Interviewer: The target is a phosphopantetheine-binding protein from Thermomonosporaceae: MRPIPAQADSGDISFDIEVLRGEIAQVLDVTSGEIEDDANLVTLGLDSVKMMAMSARLRRYGVRLRFAHMVEQPTVAGWWRLTSGA

The starting antibody Fv, numbered sequentially along each chain, is: VH: EVQLLESGPELVRLGASVKVSCKASGYTSTSYKIYWVKQSHGKSLEWIGYIRASTGYTSYNQKFKGKATLTVDKSSSTAFMHLNSLTSEDSAVYYCARYYLDSETGKLKYYWGQGTSVTVSS VL: DIVMTQAAPSVPVTPGESVSISCRSSKSLVSSNGNTFLYWFLQRPGQSPQLLIYRASNRESGVPDRFSGSGSGTAFTLRISKVEAEDVGVYYCMQNLESPMTFGGGTKLDVK

Every structure and binding change here is a computed prediction rather than an observation.

The first design combines H:L101M, L:N35R and L:F37L. H:L101 touches target V30, E34 and L44, L:N35 hydrogen-bonds to target D29, and L:F37 covers target D29 through T31. Should we expect a downgrade?

Designer: Yes, a large predicted downgrade, with no reliable bound structure. Disturbing three well-connected residues probably spoils the fit, but none can be blamed individually.

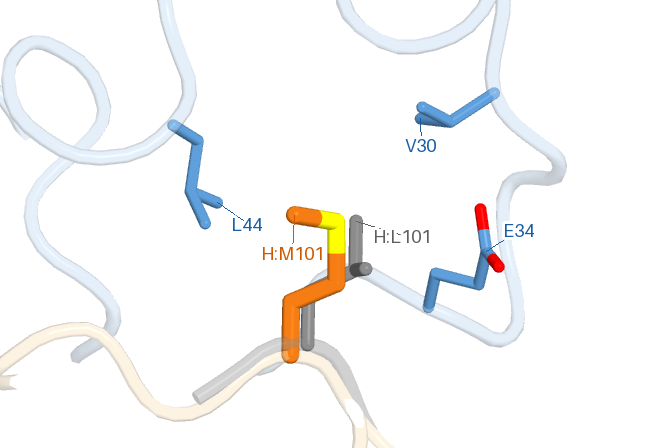
H:L101M beside target V30, E34 and L44, with the old side chain gray, the new orange and the target blue. The close-ups each come from a single predicted structure, whose polar contacts are dashed; the description keeps to bonds found in a majority of the models.

Interviewer: H:S103 meets target A39, N40 and T43, H:L108 meets target E34, and L:N33 meets target Q26 and D29. What would you expect from H:S103E, H:L108R and L:N33F together?

Designer: Probably much weaker binding. The complex becomes uncertain, and the mutations' effects cannot be separated.

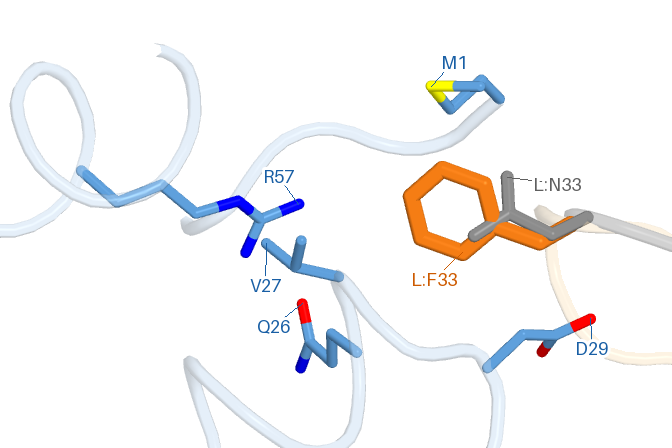
L:N33F near target Q26, V27 and D29.

Interviewer: L:R55 forms a salt bridge with target E34. Would L:R55K be a gain or a loss?

Designer: A predicted loss, without a dependable placement. Lysine keeps the charge, so arginine's reach and forked hydrogen-bonding tip may matter.

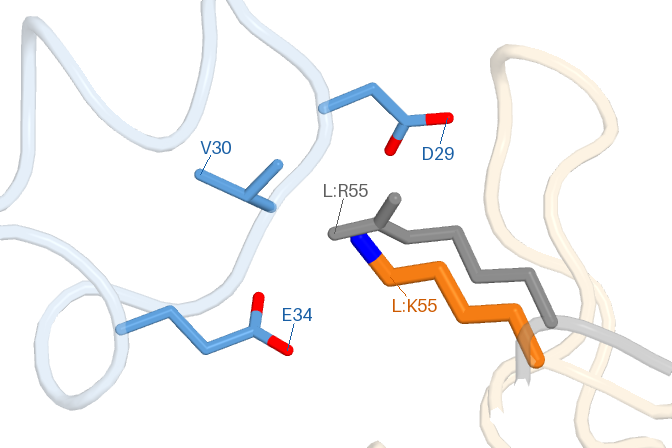
L:R55K near target D29, V30 and E34.

Interviewer: H:S103 touches target A39 and N40, and its backbone bonds to T43. Is H:S103D worth synthesizing for tighter binding?

Designer: Probably not; predicted binding looks unchanged. Aspartate touches those residues plus target L44 and bonds to the N40 backbone. The T43 bond and H:S54's bond to target D37 disappear, perhaps offsetting the gains.

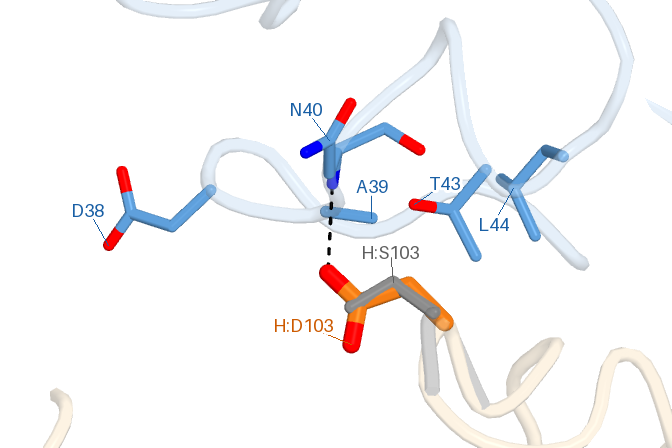
H:S103D near target A39, N40, T43 and L44.

Interviewer: H:G106 only grazes target L44. Estimate whether H:G106M improves, impairs or maintains binding.

Designer: It likely impairs it, leaving the docking unclear. Methionine may crowd the target, or CDR-H3 may need glycine's flexibility.

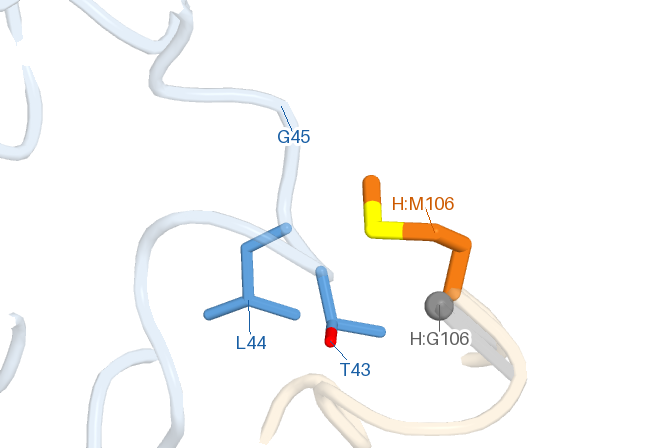
H:G106M overlaid on the parent's pose near target T43, L44 and G45.

Interviewer: H:L108 rests against target E34. Should H:L108H count as a downgrade?

Designer: Yes, a large one in the predictions, and no trustworthy complex emerges. A polar ring may fit poorly where leucine meets the glutamate.

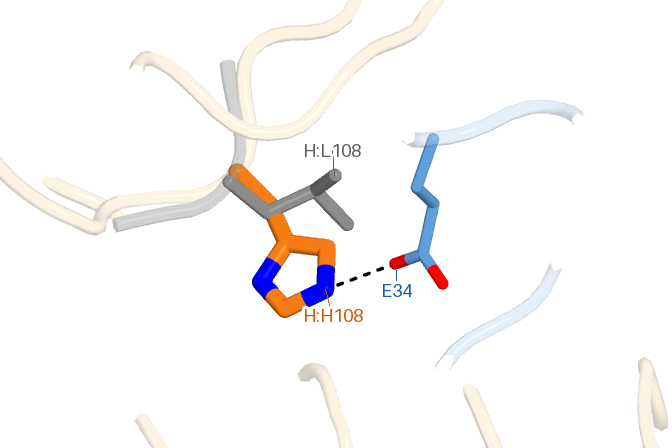
H:L108H beside target E34.

Interviewer: H:S54 hydrogen-bonds to target D37. What would H:S54A do to binding?

Designer: Probably nothing, by the predictions. Alanine loses the bond, while H:R52 gains contact with target E18. That hydroxyl seems dispensable.

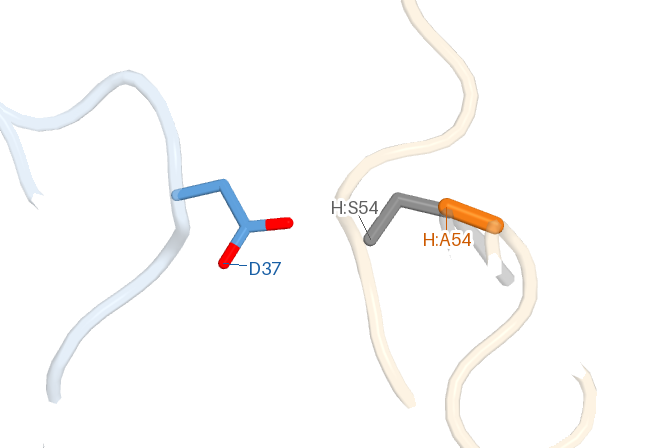
H:S54A beside target D37.

Interviewer: H:S31 touches target D37, while H:L101 and L:F37 both meet target V30 and its surroundings. Are H:S31Q, H:L101R and L:F37N together a gain or a loss?

Designer: A large predicted loss, with no convincing bound arrangement. Replacing two hydrophobic residues around V30 with polar ones is a plausible cause, though neither is tested alone.

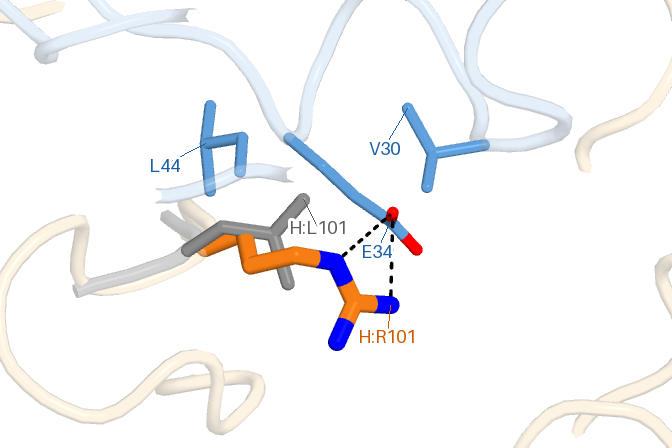
H:L101R near target V30, E34 and L44.

Interviewer: H:R52 forms salt bridges with target E18 and D37 but lies against the like-charged R21. Is H:R52W worth making?

Designer: Probably not; computed binding is about the same. Tryptophan hydrogen-bonds to target E18 and touches R21, E36 and D37. Its broad ring and relief from repulsion may compensate for the lost salt bridges.

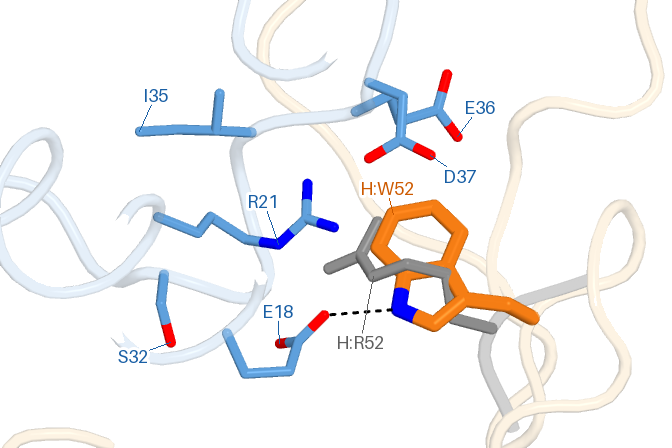
H:R52W among target E18, R21, E36 and D37.

Interviewer: H:A53 has no lasting contact, H:Y57 touches target E18, and L:N33 touches target D29 and bonds to the Q26 backbone. Estimate the effect of H:A53P, H:Y57G and L:N33R together.

Designer: They likely maintain binding. Arginine keeps asparagine's contacts but approaches the positive target R57. Proline and glycine make no lasting contacts, and H:S54 loses its bond. Opposing effects could be cancelling. The starting design remains the parent.

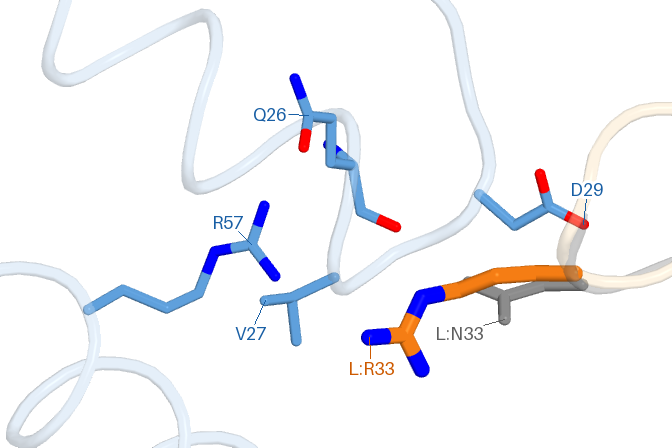
L:N33R near target Q26, D29 and R57.

Interviewer: H:K33 lies against target G33. Should H:K33A be considered a downgrade?

Designer: No, a predicted upgrade, and it becomes the parent. Alanine makes no lasting contact, H:R52 loses its salt bridge to target D37, and L:Y39 loses its bond to target E34. Those losses don't explain the gain; perhaps lysine is cramped or costly to bury.

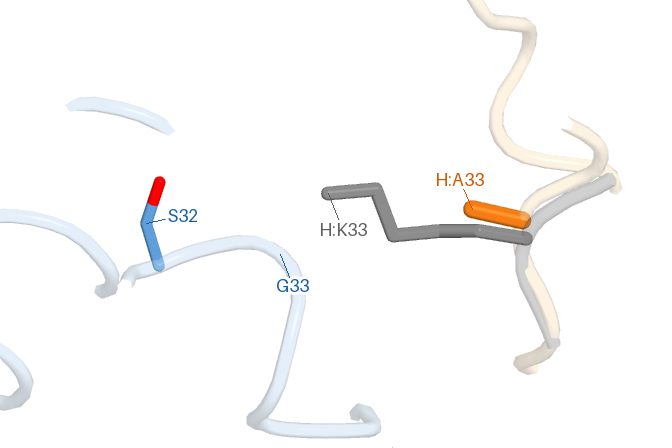
H:K33A near target S32 and G33.

Interviewer: H:R52 still pairs with target E18 and touches R21. What would you expect H:R52E to do?

Designer: Probably weaken binding greatly; its placement becomes unreliable. Glutamate could attract target R21, but repulsion from nearby E18 and D37 may dominate.

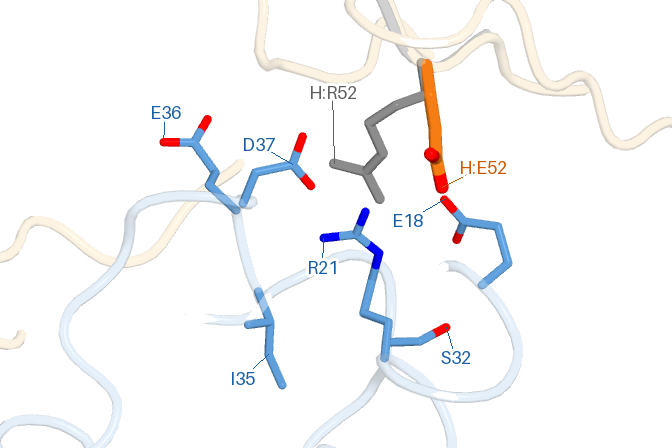
H:R52E overlaid on the parent's pose near target E18, R21 and D37.

Interviewer: Would H:R52I, replacing that same arginine, be a gain or a loss?

Designer: A large predicted loss. Isoleucine only touches target E18. Unlike arginine or tryptophan, it has little reach and no side-chain hydrogen-bond donor, which may explain the difference.

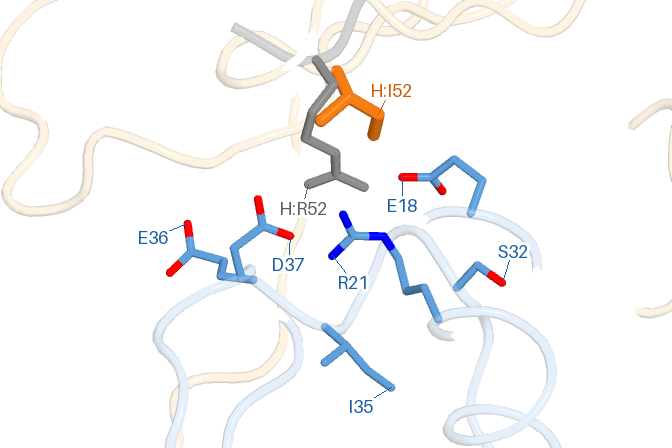
H:R52I near target E18, R21 and D37.

Interviewer: L:E60, in CDR-L2, has no lasting target contact. Is L:E60Y worth synthesizing?

Designer: Yes, likely worth it: predicted binding is far better, making this the parent. Tyrosine stays clear of the target too, so contacts offer no explanation. Removing a negative charge may help against this acidic surface.

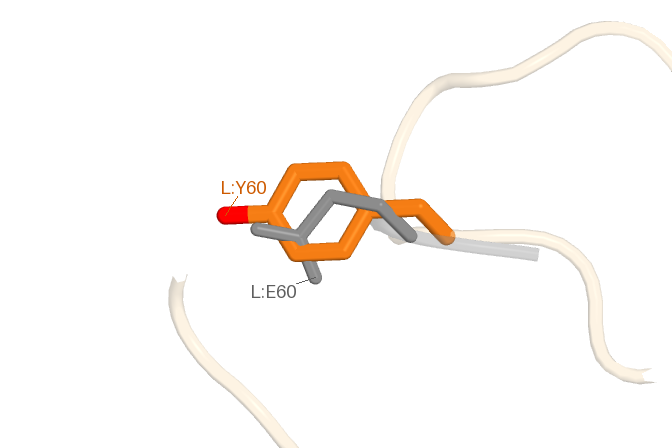
L:E60Y, with no target residue close enough to draw.

Interviewer: H:R98 forms a salt bridge with target E36, H:Y99 touches target E34, and L:S32 has no lasting contact. Estimate whether H:R98N, H:Y99L and L:S32N together improve, impair or maintain binding.

Designer: They likely improve it, and all three carry forward. Leucine keeps the E34 contact, while neither asparagine engages the target. The salt bridge goes, but H:R52 gains bonds to the backbone of target G33 and I35. The interface may settle more closely, though no single mutation earns the credit.

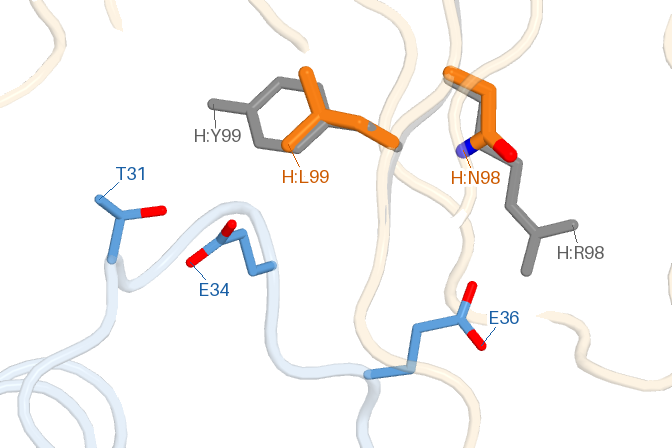
H:Y99L and H:R98N near target T31, E34 and E36.

Interviewer: H:R52 now pairs with target E18, touches R21 and bonds to the backbone of S32, G33 and I35. Should H:R52S count as a downgrade?

Designer: Yes, a large predicted downgrade, with the binding position unresolved. Serine is presumably too short to span that network.

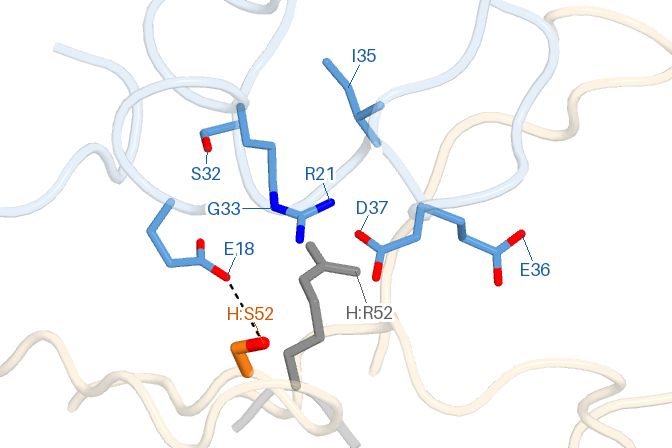
H:R52S near target E18, R21, S32, G33 and I35.

Interviewer: Which design comes out best?

Designer: The one carrying H:K33A, H:R98N, H:Y99L, L:S32N and L:E60Y, with a confidently modelled interface and far better predicted binding than the start: VH: EVQLLESGPELVRLGASVKVSCKASGYTSTSYAIYWVKQSHGKSLEWIGYIRASTGYTSYNQKFKGKATLTVDKSSSTAFMHLNSLTSEDSAVYYCANLYLDSETGKLKYYWGQGTSVTVSS VL: DIVMTQAAPSVPVTPGESVSISCRSSKSLVSNNGNTFLYWFLQRPGQSPQLLIYRASNRYSGVPDRFSGSGSGTAFTLRISKVEAEDVGVYYCMQNLESPMTFGGGTKLDVK

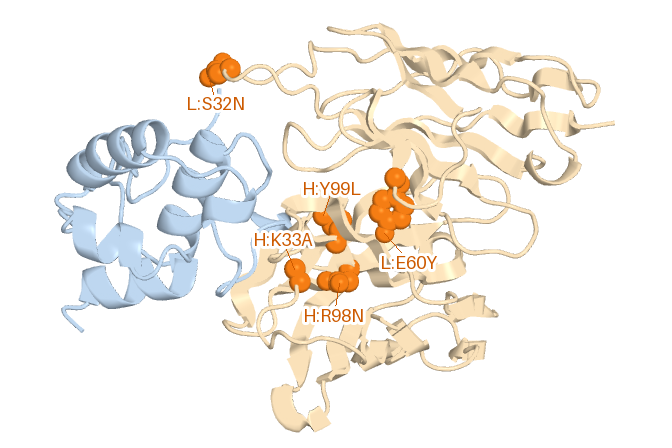
The final complex, with the target pale blue, the binder pale orange and changed side chains as orange spheres.

Interviewer: What does this target want from a binder?

Designer: The predictions favor a long hydrogen-bond donor at H:52, facing target E18 and the backbone around G33. Arginine serves, and tryptophan is tolerated in the starting design. Around target E34, they favor arginine at L:55 and leucine at H:108. H:L101 and L:F37 provide hydrophobic cover for target V30, while L:S31, L:N33 and L:N35 offer polar partners near target D29, although these are never varied alone.

Alanine at H:33 and tyrosine at L:60 are favored without lasting contacts, as is the H:N98, H:L99 and L:N32 combination. H:54 and H:103 tolerate modest changes. The predictions argue against short or acidic residues at H:52, lysine at L:55, histidine at H:108 and methionine in place of H:G106.